Target, a Dictyostelium tetratricopeptide repeat protein: MSTTNNTPTPTPTSTPQYNKPSILSPVRLLEKLSKIDEGSRENTPIPSTATLLMITGMQSIGKNQKVAGEKLTKALEAAEKNKNQEELAAALLGLGYFYITTTDYDKSIQLYNASLAIWKQIHGNDFIHLADLILDIAKIYQCQNNEVEFKKTIESYQTLFKNNNKTPPTTCG

Starting binder, a nanobody (VHH): EVQLVESGGGLVQTGDSLRLSCAASGSTISRYSTAWFRQAPGKQRELVARVWRVGYIEYADFAKVRFTISRDTAKQTVYLQMSSLRPEDTAVYYCAVLDDGDWYWGQGTQVTVSS

Backbone model:
């Protein structure tokens, strides 16, 4: 006879569904974050070592995780050395995303928060295109079962839209 | 020129805690990735913990539960809090910074954990 009666009674609530890592790839995030300077796009330089390592590391995810981890770690090292803030912020997302795919949420959250701090330095705290990154950070905290930081991050997300005189995307009506 | 001075090592017993400090010259802690390494007799130097310039922290597997790296940029000091020490933690512990691809080392501080 099996027994499954482990109380306590769960509190019924309508809980927002921020589930599992439905995290945007860093490529998608960077499309919005890296396009603030249209002059830079027209004068696109040859990709740096850090950028090439990040791209090829990302391509290795799901195919060769050891190579992915090594390349993305080297990308971050190269970005710290060359002191390019955009490349540093991008490499942090790349390595952070790798750790999401290996379920190392403690490492990924550090890397994503470091990247967010740099994007805020580049664009200002109220740059609307930070929204997707902030939401991904909330999802990582949810994966950690860290309700305190999850709620704070959702509040940051909502504040970002308020400060831009906008409302967050919702399922209206 | 970077100067790193470790302190806080000594002889302790199994289960004890110990806090290592690394005082750095100038704005070294703000400008560089910093780390603690250790080297036991006859072994290669190995990473214990690293704080990347951006604040990202890595630990070796043996350290991630029992050791905590931190830094105080106002004091230009890096710390390694070690708890639940074991005889296998006996080593010379080195503070280090990564500048332009090269590690710059302190003199080291001896930690000896007796059974």
């Amino acid at each position: 006879m099996s027994t499954t009666n482990n109380t306590p009674t769960p509190t019924p609530t309508s809980t927002p569904q921020y589930n599992k890592p439905s995290i945007l790839s860093p490529v998608r995030l960077l499309e919005k974050l890296s396009k603030i300077d249209e002059g830079s796009r027209e004068n696109t330089p040859i990709p740096s070592t850090a950028t090439l390592l990040m791209i090829t590391g990302m391509q290795s995810i799901g195919k060769n995780q050891k190579v992915a981890g090594e390349k993305l770690t080297k990308a971050l090292e190269a970005a710290e050395k060359n002191k390019n803030q955009e490349e540093l912020a991008a490499a942090l997302l790349g390595l952070g995303y790798f750790y999401i795919t290996t379920t190392d949420y403690d490492k990924s959250i550090q890397l994503y928060n470091a990247s967010l701090a740099i994007w805020k330095q580049i664009h200002g705290n109220d740059f609307i295109h930070l929204a997707d990154l902030i939401l991904d950070i909330a999802k990582i905290y949810q994966c950690q079962n860290n309700e305190v930081e999850f709620k704070k991050t959702i509040e940051s997300y909502q504040t970002l839209f308020k400060n831009n005189n906008k409302t967050p995307p919702t399922t209206c009506g | 020129e970077v100067q790193l001075v470790e302190s806080g090592g000594g002889l302790v017993q199994t289960g004890d805690s110990l806090r290592l400090s690394c005082a750095a010259s100038g704005s070294t802690i703000s400008r560089y990735s910093t780390a603690w390494f250790r080297q036991a007799p006859g072994k290669q130097r190995e990473l214990v913990a690293r704080v990347w310039r951006v604040g990202y922290i890595e630990y070796a597997d043996f350290a991630k539960v029992r050791f905590t790296i931190s830094r105080d940029t106002a004091k230009q000091t890096v710390y390694l809090q070690m708890s639940s020490l074991r005889p296998e933690d006996t080593a010379v512990y080195y503070c280090a910074v990564l500048d332009d691809g090269d590690w710059y080392w302190g003199q080291g501080t001896q930690v000896t954990v007796s059974s």

Residues were numbered sequentially along each chain, without an antibody numbering scheme. The target site was mostly helical. It combined acidic residues (Glu77, Glu80), lysines (Lys81, Lys107 and, in a loop, Lys83), polar residues (Thr73, Tyr99, Gln110) and hydrophobic ones (Leu76, Leu88, Leu92, Leu95, Leu111, Ala114, Ile118).

All structures and binding effects described here were computed, not measured. Each trial mutated the best design so far, the incumbent, and was compared with it. The starting nanobody could not be placed reliably on the target.

## Trial 1: Gly55Ala

Taken on its own, Gly55Ala in CDR2 was predicted to disfavor binding and was discarded. Neither version had a dependable bound model, so contacts could not explain the result.

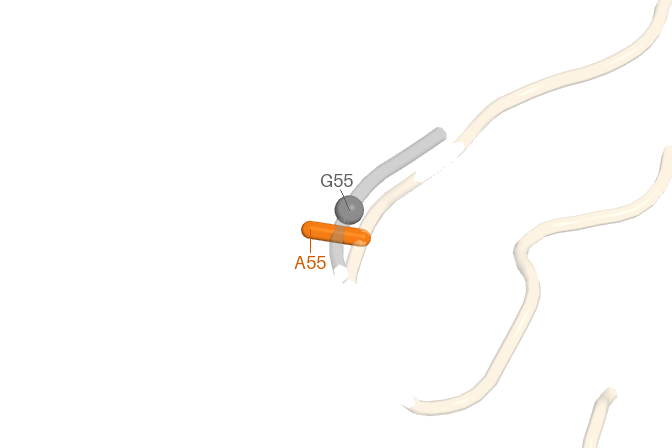
Gly55Ala, with the old side chain gray and the new one orange; target residues, blue in close-ups, are too distant to be drawn. Throughout, dashed lines are the polar contacts of just the one model drawn; only those that persist from model to model count as bonds in the text.

## Trial 2: Tyr56Arg

Were Tyr56Arg made in CDR2, recognition of the target was expected to deteriorate. Placement remained uncertain, leaving the cost of exchanging a ring for a charge unexplained. The starting design was retained.

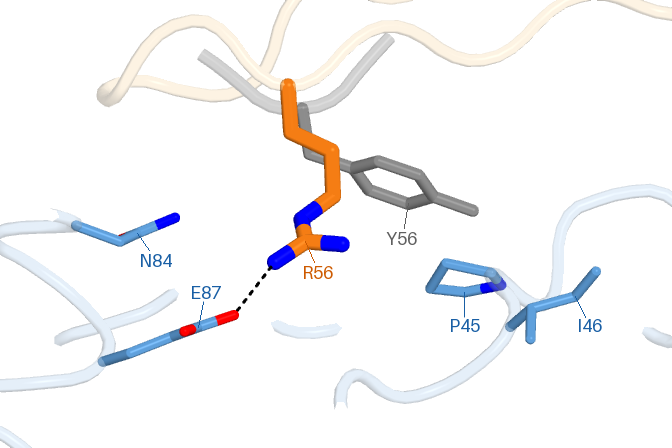
Tyr56Arg, with the old binder laid onto the new pose, beside target Pro45, Ile46, Asn84 and Glu87.

## Trial 3: Leu98Arg

Leu98Arg in CDR3 was a large predicted gain for binding, and the variant became the incumbent. The binder now adopted a well-defined position, with Arg98 forming a salt bridge to target Glu77. This charge pairing, unavailable to leucine, probably anchored the loop.

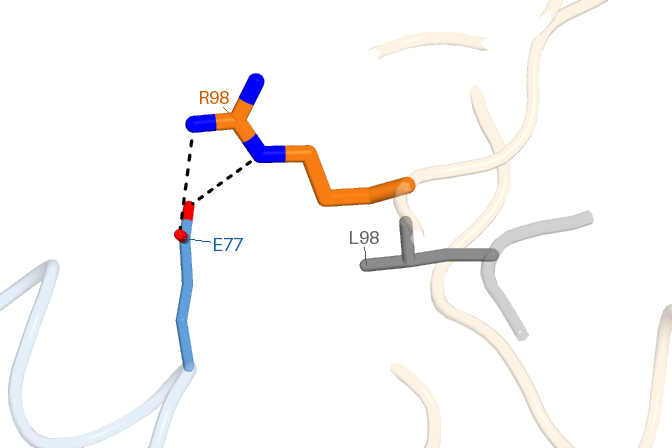
Leu98Arg with target Glu77.

## Trial 4: Trp52His and Tyr56Trp

With Trp52His and Tyr56Trp in CDR2, predicted affinity decreased sharply, and both were rejected. In the incumbent, Trp52 lay against target Thr73, Leu76, Glu77 and Glu80, and Tyr56 against target Lys107, Gln110 and Leu111. The variant could not be positioned reliably. Histidine may have covered too little surface, or tryptophan may have been too bulky at position 56.

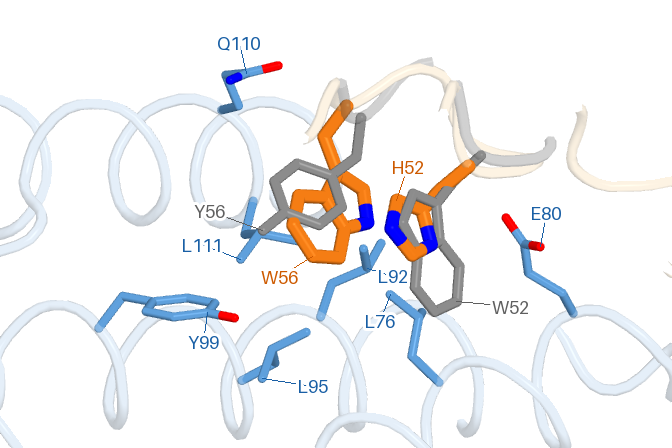
Trp52His and Tyr56Trp, laid onto the earlier design's pose, with target Leu76, Glu80, Leu92, Leu95, Tyr99, Gln110 and Leu111.

## Trial 5: Arg53Gly and Asp102Glu

The computed outcome of Arg53Gly in CDR2 and Asp102Glu in CDR3 was a complex of about equal stability, so the incumbent stayed. Gly53 kept a backbone hydrogen bond to target Glu80 but lost arginine's packing and its bond to that residue's backbone. Binder Trp52 and Val54 also lost contact with Glu80, while Ser33 gained hydrogen bonds to it, possibly compensating. Binder Arg31 approached the like-charged target Lys83, and position 102 made no lasting contact in either form.

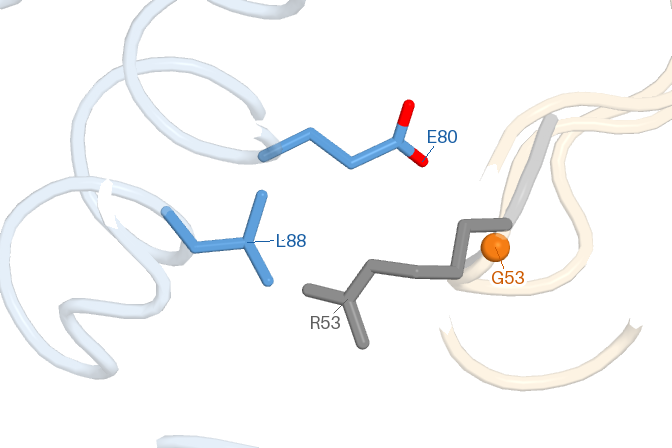
Arg53Gly with target Glu80 and Leu88.

## Trial 6: Thr34Leu and Asp100Glu

When the binder acquired Thr34Leu in CDR1 and Asp100Glu in CDR3, the modelled complex was less stable, and the pair was dropped. Position 34 had no persistent target contact before or after, and either acid at position 100 formed a salt bridge with target Lys81. The contacts did not account for the decline.

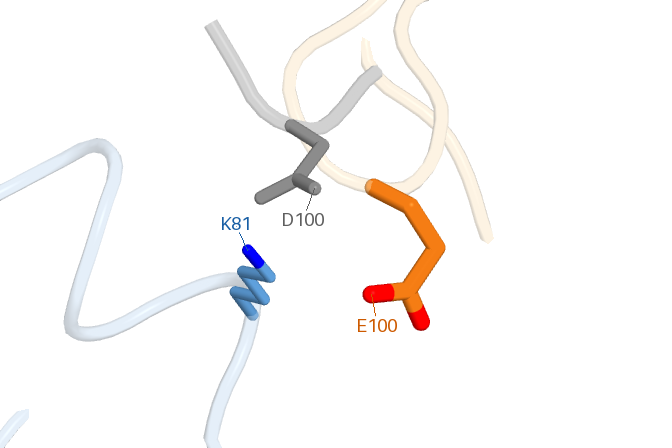
Asp100Glu with target Lys81.

## Trial 7: Arg98Asn

By itself, Arg98Asn in CDR3 was predicted to disfavor binding strongly, so arginine was kept. The shorter, neutral asparagine only grazed target Glu77, and the salt bridge disappeared. Binder Arg53 lost its bond to the backbone of target Glu80, and Val54 lost its hydrogen bond and packing there, suggesting that Arg98 also helped hold CDR2 in place.

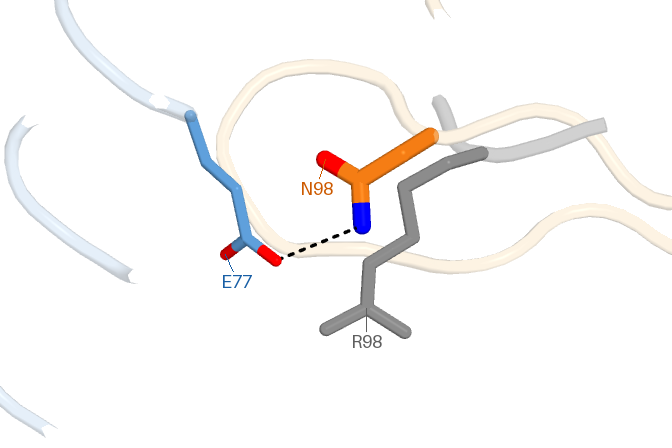
Arg98Asn with target Glu77.

## Trial 8: Val54Gly and Arg98Lys

Were Val54Gly in CDR2 and Arg98Lys in CDR3 introduced, recognition was expected to deteriorate greatly, and neither was adopted. Val54 had rested against target Glu80 and Leu88, hydrogen-bonding to Glu80 through its backbone, while Arg98 paired with target Glu77. No reliable binding mode remained. Lysine preserved the charge, so the cause may have been the loss of arginine's geometry, valine's packing, or both.

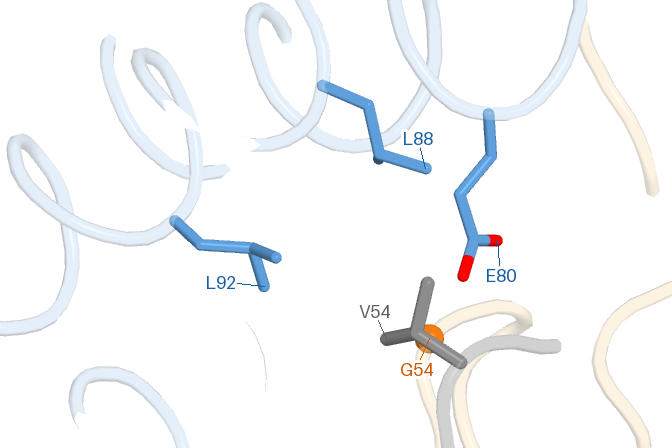
Val54Gly, laid onto the earlier design's pose, with target Glu80, Leu88 and Leu92.

## Trial 9: Arg53Lys and Tyr56Val

Arg53Lys with Tyr56Val, both in CDR2, was a large predicted loss for binding and was discarded. Arg53 had engaged target Glu80, and Tyr56 had covered target Lys107, Gln110 and Leu111, but the variant's placement was uncertain. Valine plausibly lacked the ring's reach, although the mutations were not separated.

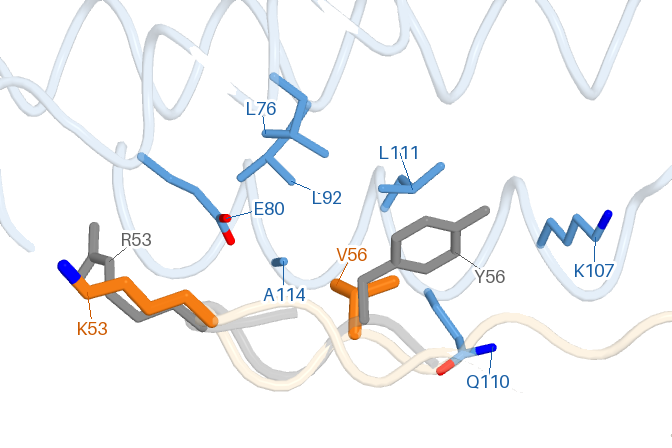
Arg53Lys and Tyr56Val with target Leu76, Glu80, Leu92, Lys107, Gln110, Leu111 and Ala114.

## Trial 10: Ser33Pro

In the case of Ser33Pro in CDR1, predicted affinity fell steeply, and serine was retained. Although Ser33 had only brushed target Glu80, the variant had no dependable bound orientation. Proline restricts the backbone and lacks an amide hydrogen, so it may have distorted the loop.

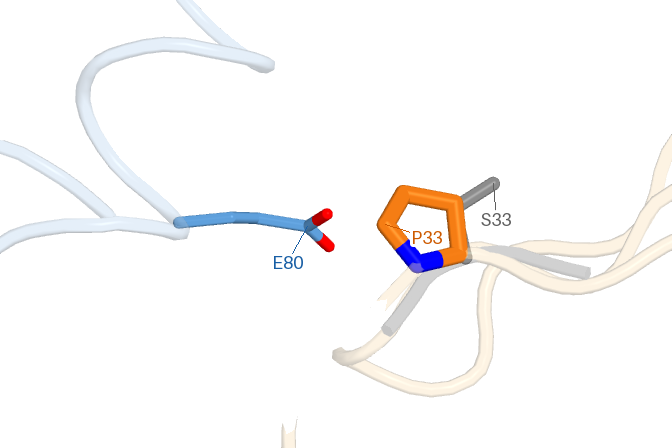
Ser33Pro with target Glu80.

## Trial 11: Thr34Leu and Arg53Gly

The computed outcome of Thr34Leu in CDR1 and Arg53Gly in CDR2 was a stabilized complex, and both entered the incumbent. Leu34, like threonine, made no lasting target contact. Gly53 retained only its backbone hydrogen bond to target Glu80. Binder Val54 released Glu80, while Ser33 gained backbone and side-chain hydrogen bonds to it and Tyr32 settled against target Lys83.

Closer engagement of CDR1 may have supplied the benefit. However, each mutation had appeared earlier with another partner without improvement, so neither could be credited alone.

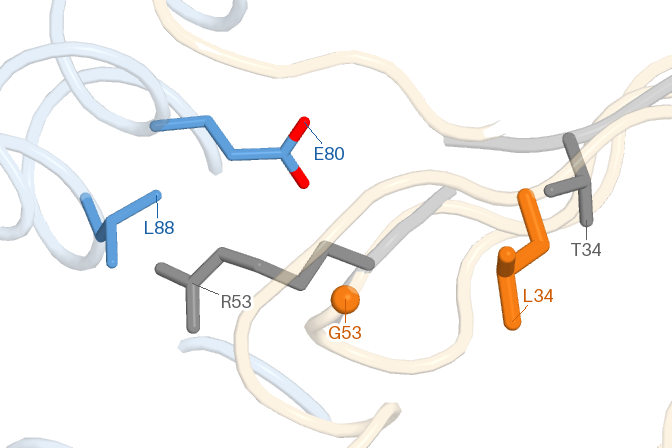
Thr34Leu and Arg53Gly with target Glu80 and Leu88.

## Trial 12: Thr28Asp

Once the binder acquired Thr28Asp in CDR1, the modelled complex was more stable, and the mutation was carried forward. Neither residue touched the target consistently, so contacts offered no explanation. Longer-range attraction to the target's lysines was one possibility.

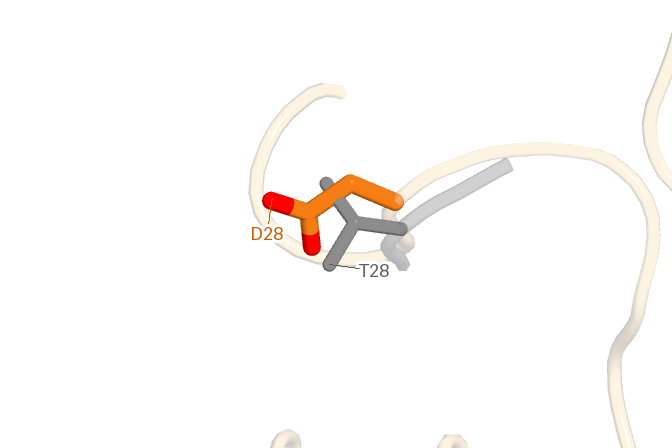
Thr28Asp, with no target residue near enough to be drawn.

## Trial 13: Arg31Trp

Taken alone, Arg31Trp in CDR1 appeared roughly binding-neutral in the prediction and was not adopted. Tryptophan preserved packing against target Lys83 but lost the backbone hydrogen bond to it. Removing a positive charge near that lysine may have offset the loss.

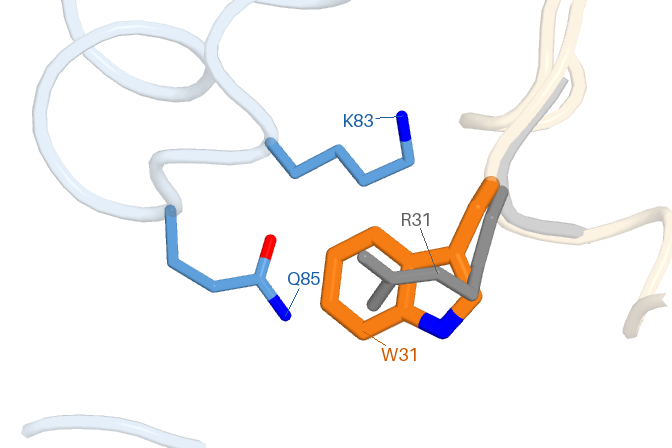
Arg31Trp with target Lys83 and Gln85.

## Trial 14: Tyr32Phe and Asp100Tyr

Were Tyr32Phe in CDR1 and Asp100Tyr in CDR3 made, recognition was predicted to deteriorate severely, so the incumbent stood. Tyr32 had leaned on target Lys83, whereas Phe32 scarcely reached it or Glu80. Tyr100 gave up the salt bridge to target Lys81 and only skimmed Lys81 and Lys83. A new salt bridge from binder Asp99 to Lys83 apparently could not compensate. Either mutation could have been responsible.

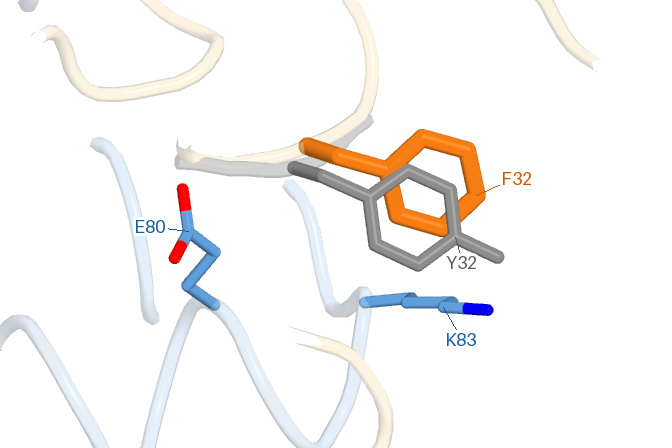
Tyr32Phe with target Glu80 and Lys83.

## Trial 15: Tyr56Ala

Tyr56Ala in CDR2 was a predicted loss for binding and was rejected. Alanine still met target Gln110 but no longer reached Lys107 or Leu111. Binder Tyr32 lost its packing with target Lys83, and Ser33 its hydrogen bonds to target Glu80. Binder Trp52 gained contact with target Thr73, while Arg31 bonded to the backbone of target Lys81 but neared the like-charged Lys83. The ring therefore seemed to help orient the whole binder.

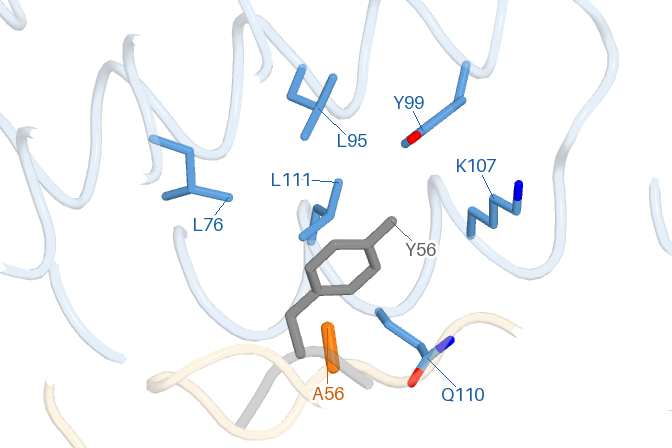
Tyr56Ala with target Leu76, Leu95, Tyr99, Lys107, Gln110 and Leu111.

## Final design and target preferences

The best design overall: EVQLVESGGGLVQTGDSLRLSCAASGSDISRYSLAWFRQAPGKQRELVARVWGVGYIEYADFAKVRFTISRDTAKQTVYLQMSSLRPEDTAVYYCAVRDDGDWYWGQGTQVTVSS

It carried Thr28Asp, Thr34Leu, Arg53Gly and Leu98Arg, had a confidently modelled interface, and was predicted to bind far better than the starting nanobody.

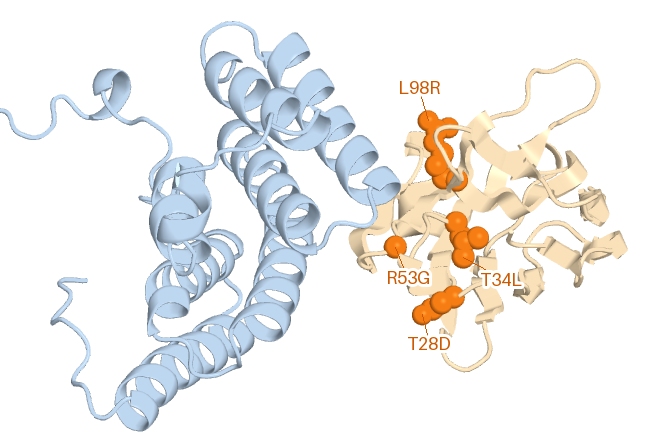
The final complex, with the target pale blue, the binder pale orange and side chains differing from the start as orange spheres.

The predictions favored a binder that matched the site's charges. Arginine at position 98, facing target Glu77, had the clearest support. Binder Arg50, never varied, paired with target Glu77 and Glu80, and binder Asp100 with target Lys81. Small residues, Ser33 and Gly53, supplied hydrogen bonds to target Glu80.

Around this polar center, the models favored aromatic and hydrophobic packing: binder Trp52 against target Leu76, Glu77 and Glu80, Val54 against Leu88 and Leu92, Tyr32 against Lys83, and Tyr56 across Lys107, Gln110 and Leu111. The backbone of binder Ile57 also bonded to Gln110. Aspartate was preferred to threonine at position 28, and position 31 accepted arginine or tryptophan.

The predictions argued against asparagine at binder position 98, proline at 33 and alanine at 56 and, in the starting design, against alanine at 55 and arginine at 56. Replacements of Tyr32, Trp52, Val54 and Asp100 were also disfavored, although these were tested only alongside other mutations.